Design review of a nanobody against a Bacillus JAB domain-containing protein

The target is a JAB domain-containing protein from Bacillus, possibly a single domain of it.

Target sequence: MNEMFLTMNLNVHTEMIQAGLRNLPNEICGFLSGRNNSITTWTEMKNISSNHNTFFIHKETVEEALISIEKMSEEVIALAHSHPKTNPRPSYLDLRNHPNPTVKMVIVSFKYKNPILKCYDINKLTYKEISIFVNK

Starting nanobody, numbered sequentially like the target: EVQLAESGGGLVEPGGSLRLSCAASGRTLYYFDLGWGRQAPGKQRELVATIGTDGDTNYVDSVKGRFTISRDNAKNTVYLQMNSLKPEDTAVYYCNARNIFLRDDDGTSWGQGTQVTVSS

Computed backbone of the complex, before any changes:
């Protein structure tokens, strides 16, 4: 099988879910970082505009998050955001605003009782779901 | 902020070659789209070659086939190999870096420039 997959530490998954619940009905966003497709850190970006698109997040907030990740000797693996009321599928705006294929997209949906997390490989206006496993 | 320093410019005859280098400091280039722009006297600066974080390259028609952009993230450096140079390539060449997570007006840095002159 030639398809890649990601892993995510349980504490990162828990932190991201808690951040999402705490901020409902607003979207959250942030970076998922680590090394070698292993996500070990969630870096939340608090957003004055309540818009997860990094183009609408204050420049200093985005830069501070990136510098923090660099200091940990990690790399951005995915840009993550939440869908408070919709399924975890990318919208047209999510696709249009995604930076490029080297960064994955993670969406956590709070539409249902149990949050649903999905990961996508994005290429311009197309996407393909990829596997992401939470390690205990 | 990323700081960019160009080198490799000079005077060359038509048909000649030059290799420009741009060293970055302050930040890793991993999540920056990179490029080379140029500004001839009396003209607006134009991007002529770009290379994305994924290695995808784009060129304007006037340099396609003659210029090759490359990047070396480990050395924090972007290059422009310029072959078959013409008098109309005469310009100040600027290195460009764009943070892929920011708007262009917020996340774009330009270097100080290096002069390329093509004349007989």
């Amino acid at each position: 099988m030639n398809e890649m997959f990601l892993t995510m530490n349980l504490n990162v998954h828990t932190e991201m879910i808690q951040a999402g619940l705490r901020n409902l009905p607003n979207e959250i966003c942030g970076f998922l970082s680590g090394r070698n497709n292993s996500i070990t850190t969630w870096t939340e970006m608090k957003n004055i505009s309540s818009n997860h698109n990094t183009f609408f997040i204050h420049k200093e907030t985005v830069e501070e998050a990136l510098i923090s990740i660099e200091k940990m000797s990690e790399e951005v693996i995915a840009l993550a955001h939440s869908h408070p009321k919709t399924n975890p599928r990318p919208s047209y705006l999510d696709l249009r605003n995604h930076p490029n294929p080297t960064v994955k997209m993670v969406i956590v949906s709070f539409k249902y009782k149990n949050p649903i997390l999905k990961c996508y490989d994005i290429n311009k206006l197309t996407y393909k779901e990829i596997s992401i496993f939470v390690n205990k | 902020e990323v700081q960019l320093a160009e080198s490799g410019g000079g005077l060359v005859e038509p048909g000649g070659s030059l290799r420009l280098s741009c060293a970055a400091s302050g930040r890793t280039l991993y999540y920056f789209d990179l490029g080379w722009g140029r500004q001839a006297p009396g003209k607006q600066r134009e991007l002529v070659a770009t290379i994305g974080t994924d290695g995808d390259t784009n060129y304007v028609d006037s340099v396609k086939g003659r210029f090759t952009i490359s990047r070396d993230n480990a050395k924090n450096t972007v290059y422009l190999q310029m072959n078959s140079l013409k008098p109309e390539d005469t310009a100040v060449y600027y290195c460009n870096a764009r943070n892929i997570f920011l708007r262009d007006d917020d996340g774009t840095s330009w270097g100080q420039g290096t002069q390329v002159t093509v004349s007989s």

All structures and effects described here are computed predictions, and none has been confirmed by experiment.

The first variant, F101S in the binder's CDR3, is predicted to weaken binding drastically. The phenylalanine sits against target F31, L66, V76, P99 and V103, and its backbone hydrogen-bonds to target T54. With serine, the model cannot place the nanobody reliably. A small polar side chain probably leaves this hydrophobic pocket unfilled, and the starting design is kept.

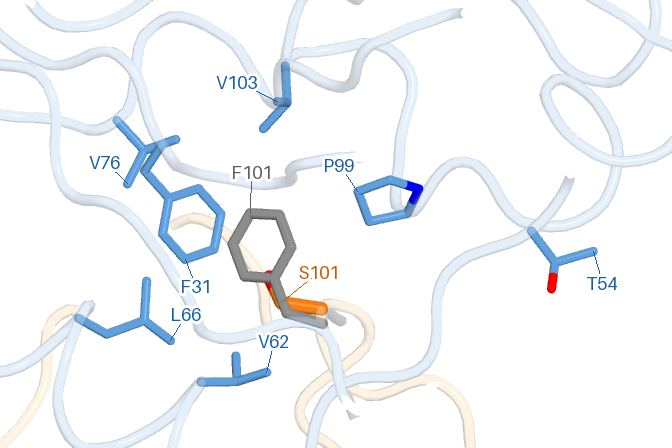
F101S near target F31, L66, V76, P99 and V103, with the old side chain gray, the new one orange and target residues blue. Throughout, dashed lines are the polar contacts of just the one model drawn; the text counts only contacts that most of the models share.

With L102T and R103L in CDR3, the modelled interface deteriorates. Threonine keeps the leucine's contacts with target K59 and V62 but no longer reaches E63, while binder position 103 shifts from target F55 to F56. Binder Y30 also leaves target E75. Reduced coverage of the helix bearing K59 may contribute, though the two edits cannot be separated.

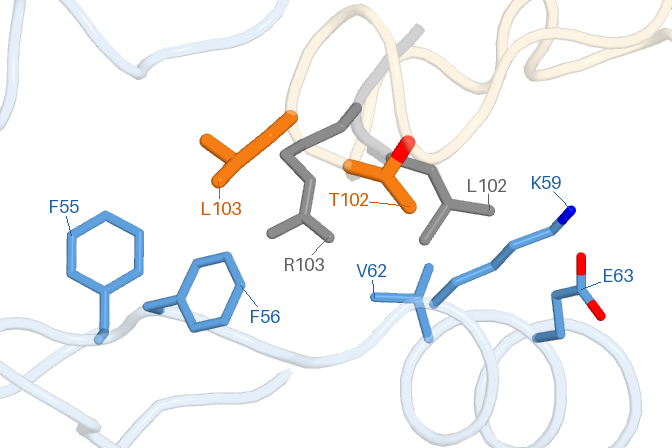
L102T and R103L with target F55, F56, K59, V62 and E63.

T28Y in CDR1 is predicted to boost binding. The threonine only grazes target E70, whereas tyrosine lies against L66 and I67 on the same helix. Covering these nonpolar side chains with a ring plausibly explains the gain. Elsewhere, binder D54 picks up target N100 and binder Y30 loses target E75. This becomes the best design so far.

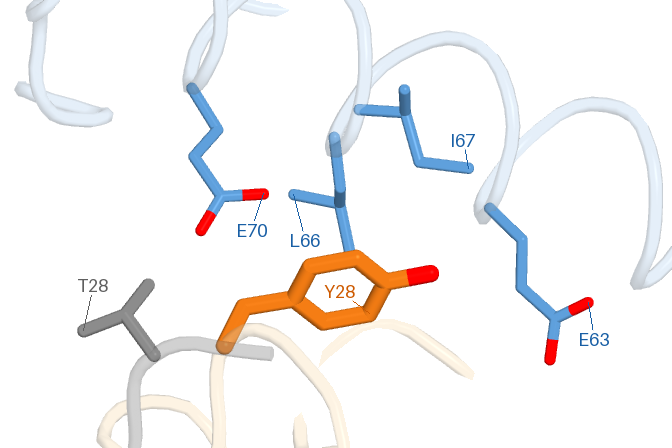
T28Y beside target E63, L66, I67 and E70.

Combining Y31F in CDR1, T53I in CDR2 and D106N in CDR3 is predicted to be strongly deleterious. Beforehand, binder Y31 touches target L66 and V76 and hydrogen-bonds to the V76 backbone, binder T53 bonds to target N100, and binder D106 makes a backbone hydrogen bond to target K59. The variant has no dependable pose. Removing two hydroxyls and a negative charge near a lysine could each be costly.

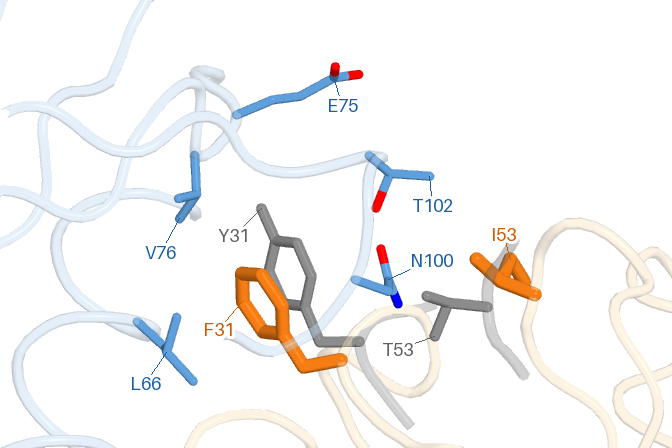
Y31F and T53I laid onto the earlier design's pose, with target L66, E75, V76, N100 and T102.

The modelled interaction gets much weaker with R27Q, D54A and N99S, one edit in each CDR. Binder R27 had rested on target I67 and formed a salt bridge with E70, which neutral glutamine cannot reproduce. Binder D54 had touched target N100, and binder N99 had only brushed target L66. The lost charge pair is one suspect, but the new arrangement is too uncertain to tell.

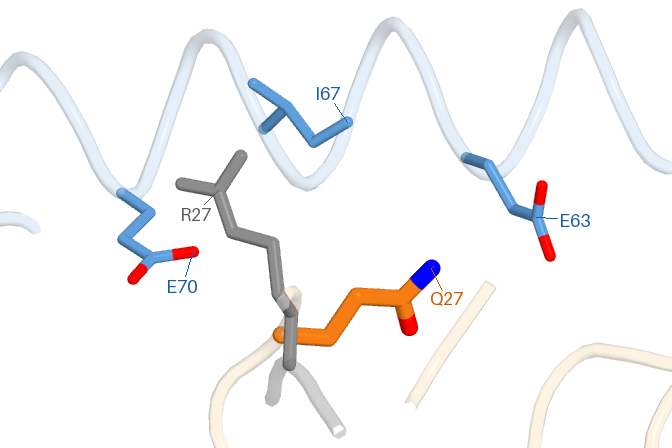
R27Q with target E63, I67 and E70.

Y28E with L102F is predicted to diminish binding. Glutamate gives up the tyrosine's packing on target L66 and I67 and puts a negative charge near E70, probably a poor match. Phenylalanine touches target K59 and V62 just as leucine does. Binder Y30 replaces Y31 as the partner of the target V76 backbone, and binder T53 gains a bond to target T102, but these shifts do not compensate.

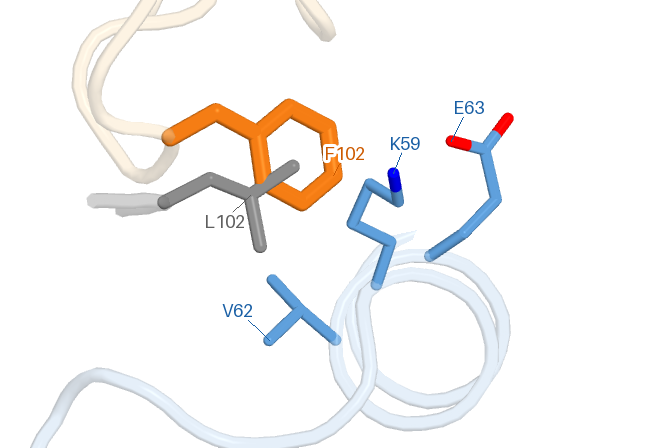
L102F with target K59, V62 and E63.

On its own, Y31R is predicted to weaken binding. Arginine preserves the hydrogen bond to the target V76 backbone and adds one to T102, but loses the ring's packing on L66 and V76. Binder R27 and D54 also slip off target I67 and N100, respectively. Nonpolar contact seems to be worth more here than an extra polar bond.

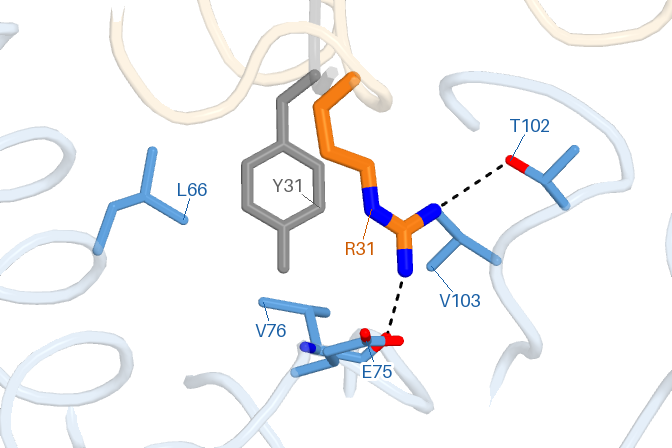
Y31R with target L66, E75, V76, T102 and V103.

The modelled interface deteriorates sharply under Y31P, D54N and L102M. The replaced binder residues had contacted target L66 and V76, N100, and K59 and V62, respectively, and no trustworthy pose remains. Proline lacks the tyrosine's reach and hydroxyl and may reshape CDR1, although the two milder substitutions could also contribute.

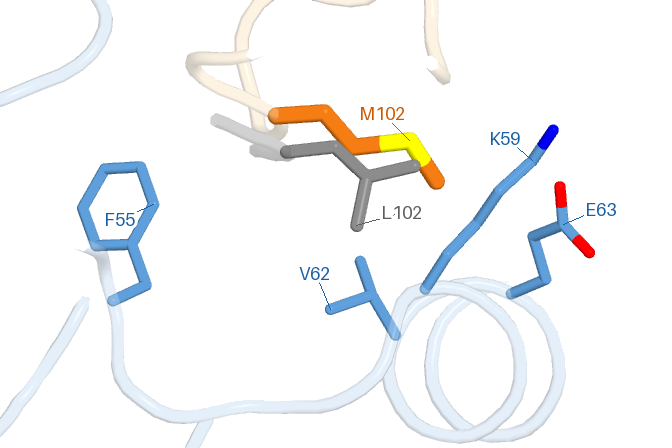
L102M with target F55, K59, V62 and E63.

Together, Y31R, I100A and L102D are predicted to diminish binding severely, and the model settles on no clear complex. Besides removing the binder's Y31 ring, the edits shorten the side chain resting on target P99 and put a charge where leucine met target K59 and V62. The combined loss of hydrophobic surface is a likely cause.

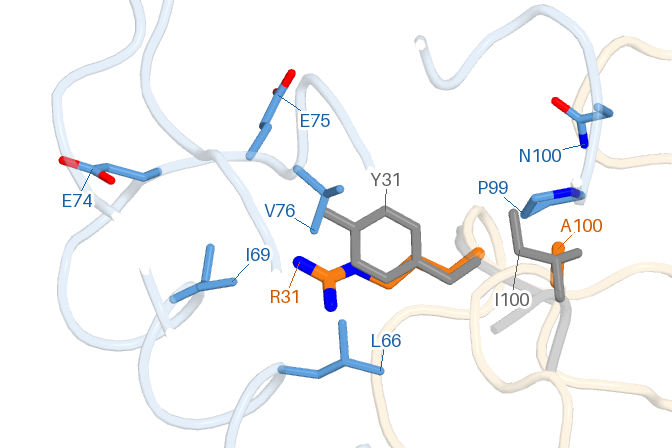
Y31R and I100A laid onto the earlier design's pose, with target L66, E75, V76, P99 and N100.

With T53N and I100M, the modelled interface improves. Asparagine maintains the threonine's hydrogen bond to target N100, and the longer, flexible methionine covers both P99 and N100 where isoleucine reached only P99. Binder Y28 extends to target E63, while binder D54 eases away from target N100. Fuller contact with this target loop may be the reason, though neither edit is tested alone. Both join Y28 in the best design so far.

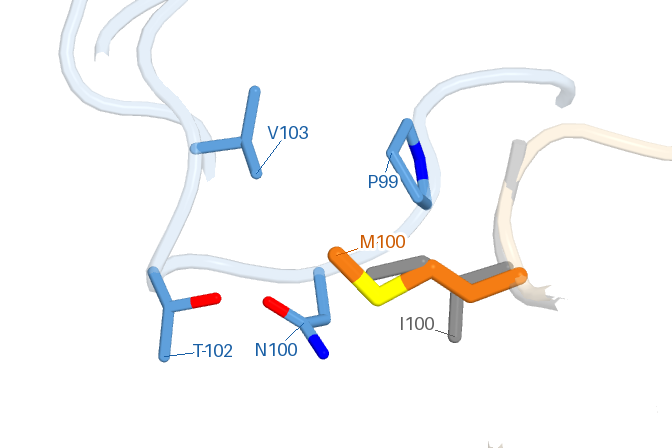
I100M with target P99, N100, T102 and V103.

The set R27M, D54L and L102V is predicted to be deleterious. Methionine trades the salt bridge with target E70 for packing on E63, L66 and I67, and binder Y28 moves off those same residues toward E70. Leucine 54 settles on target P101 and T102, and valine 102 keeps target K59 and V62. The new CDR1 packing appears mostly to replace what Y28 already supplied, at the price of a charge pair.

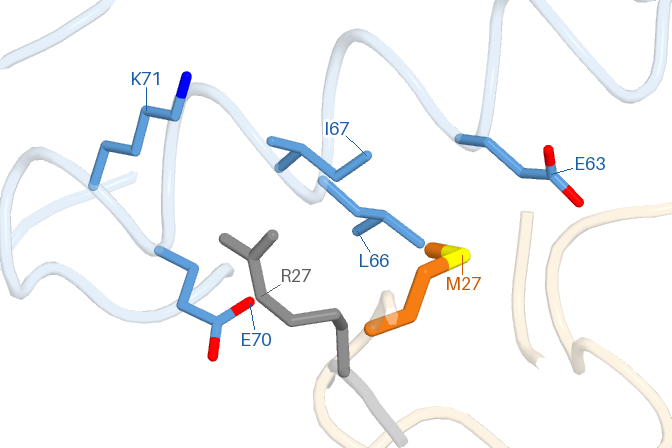
R27M with target E63, L66, I67, E70 and K71.

Y30T is predicted to be neutral. In this background, binder Y30 makes only a glancing contact with target T102, and threonine has no consistent partner, so there seems to be little to lose. The tyrosine is retained.

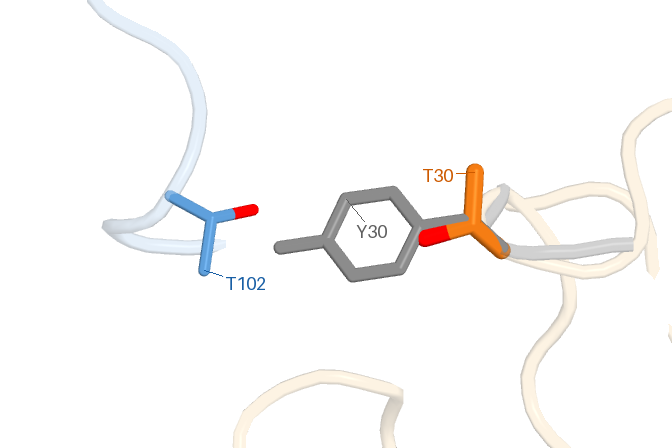
Y30T near target T102.

Y31R, now made in the design carrying N53 and M100, is predicted to weaken binding greatly. The tyrosine again packs against target L66 and V76 and bonds to the V76 backbone, but this time arginine yields no reliable pose. Both single-edit tests favor the ring, although the contacts do not explain why the penalty is larger here.

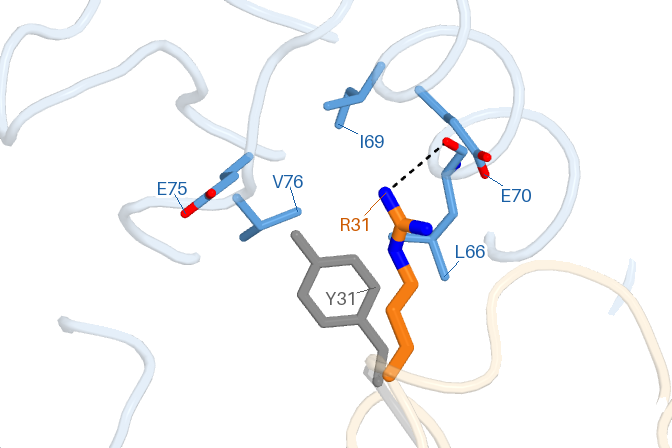
Y31R with target L66, I69, E70, E75 and V76.

The modelled interaction gets stronger with Y28P, M100T and F101Y. Tyrosine 101 stays in the pocket against target F31, L66, P99 and V103, losing V76 but adding a hydrogen bond to N100. Threonine 100 gives up target P99 and also bonds to N100. Proline 28 abandons target E63, L66 and I67 and rests on E70.

The rest of CDR1 changes partners too: binder Y30 now lies on target E75 and bonds to the V76 backbone, while binder Y31 leaves V76 and bonds to target E70. The added polar bonds and the reseated loop may both help, but no edit can be credited individually. All three carry forward into the best design so far.

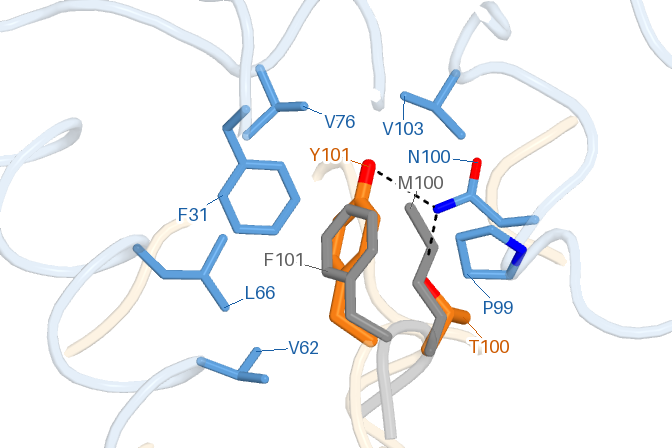
F101Y and M100T with target F31, V62, L66, V76, P99, N100 and V103.

Y30V is predicted to diminish binding substantially. Valine touches target T102 but loses the tyrosine's contacts with E75 and the V76 backbone, and binder Y101 loses its bond to target N100. Extra packing on target E70 and a salt bridge from binder D56 to target K124 do not make up for this. The contrast with Y30T suggests that Y30 matters once it engages the target strand.

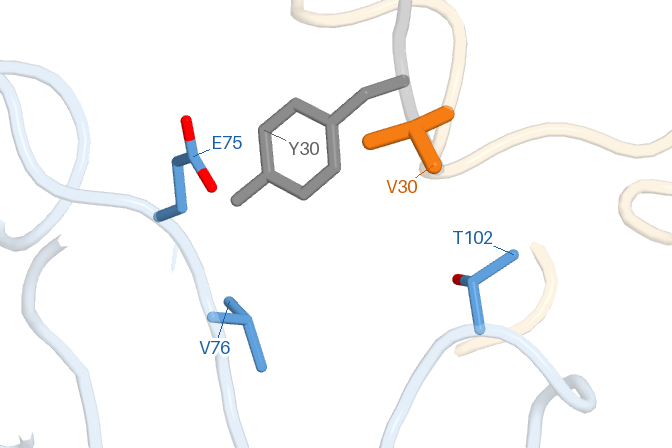
Y30V with target E75, V76 and T102.

With Y30S, the modelled interface also deteriorates sharply. Serine has a hydroxyl but seems too short to reach the strand, and it finds no stable target contact. Binder Y101 again loses its bond to target N100 and exchanges V103 for V76. Both replacements at position 30 thus disturb CDR3, hinting that Y30 helps set the whole pose.

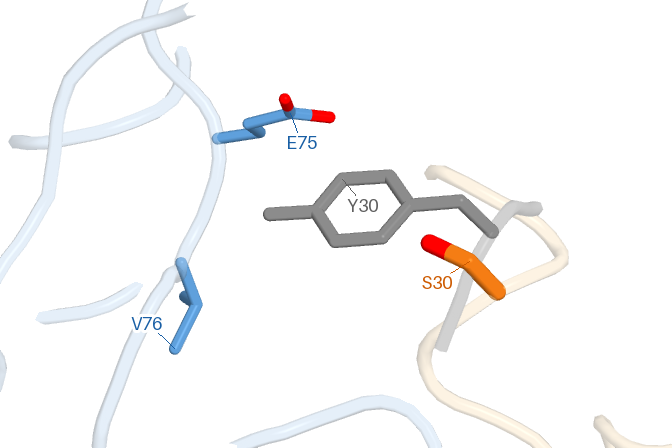
Y30S with target E75 and V76.

Y30F, Y31R and N99H are together predicted to be highly deleterious, leaving the binder's placement unresolved. The edits remove the Y30 hydroxyl, the likely partner of the target V76 backbone, and the Y31 ring on target L66. They also enlarge binder residue 99, which only skimmed L66. Since Y31R fares poorly by itself in earlier backgrounds, little can be concluded about the other two edits.

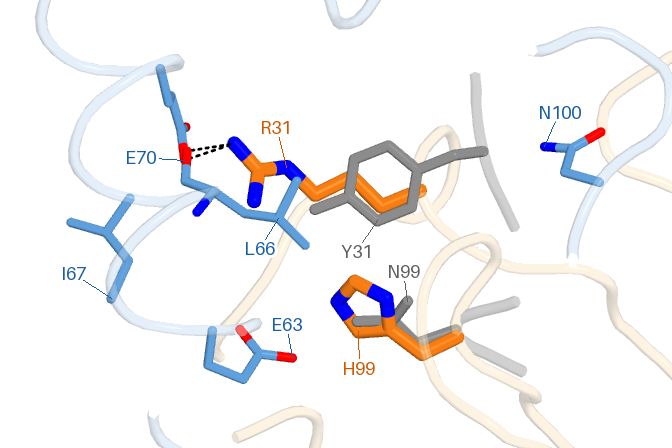
Y31R and N99H with target E63, L66, I67, E70 and N100.

For P28H with N99F, the modelled interaction gets far weaker, and no convincing pose emerges. Binder P28 had rested on target E70, and binder N99 had lain just within reach of target L66. Losing proline's rigidity or crowding the CDR3 base with a ring could be responsible, but the contacts do not settle it.

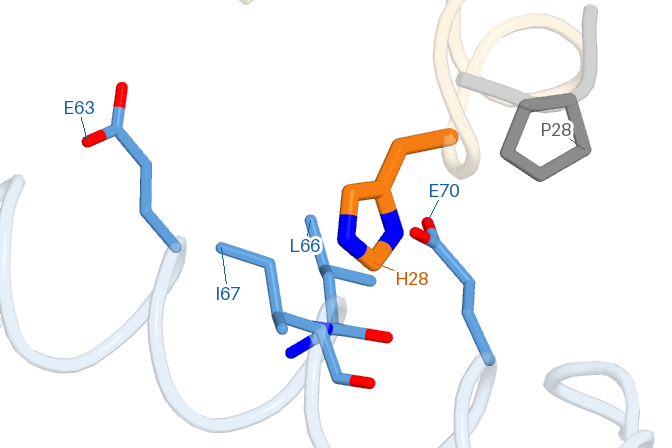
P28H laid onto the earlier design's pose, with target E63, L66, I67 and E70.

The best design overall is the one produced by Y28P, M100T and F101Y. It differs from the start by T28P, T53N, I100T and F101Y, has a confidently modelled interface, and is predicted to bind much more strongly.

Final sequence: EVQLAESGGGLVEPGGSLRLSCAASGRPLYYFDLGWGRQAPGKQRELVATIGNDGDTNYVDSVKGRFTISRDNAKNTVYLQMNSLKPEDTAVYYCNARNTYLRDDDGTSWGQGTQVTVSS

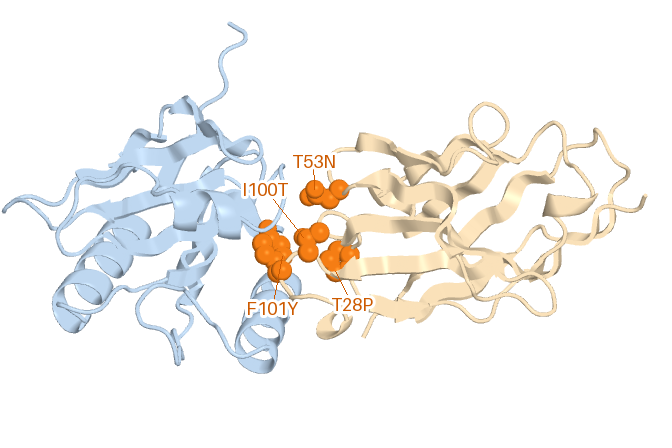
The whole final complex, with the target pale blue, the binder pale orange and side chains that differ from the start as orange spheres.

The predictions favor an aromatic residue at binder position 101, filling the pocket of target F31, L66, P99 and V103. Around it, they favor hydrogen-bonding side chains facing the target loop: binder N53, T100 and Y101 all bond to target N100, and N53 also bonds to T102. In CDR1, they favor tyrosine at 31 against target L66 and, with the loop in its final position, tyrosine at 30 against target E75 and the V76 backbone.

Along the target helix, the favored design pairs binder R27 with E70, lays binder L102 across K59, V62 and E63, and holds K59 with binder D106, though these positions are only edited in combination. Binder position 28 accommodates tyrosine on target L66 and I67 or, in the final combination, proline on E70. Binder E1 remains near the like-charged target E63, a possible repulsion that is untested.

The predictions argue most directly against serine at binder position 101, arginine at 31, and small residues at 30 once it engages the strand. More tentatively, they disfavor an acidic residue at 28, removal of the charge at 27, and changes at 99, which appear only in combinations that fare much worse.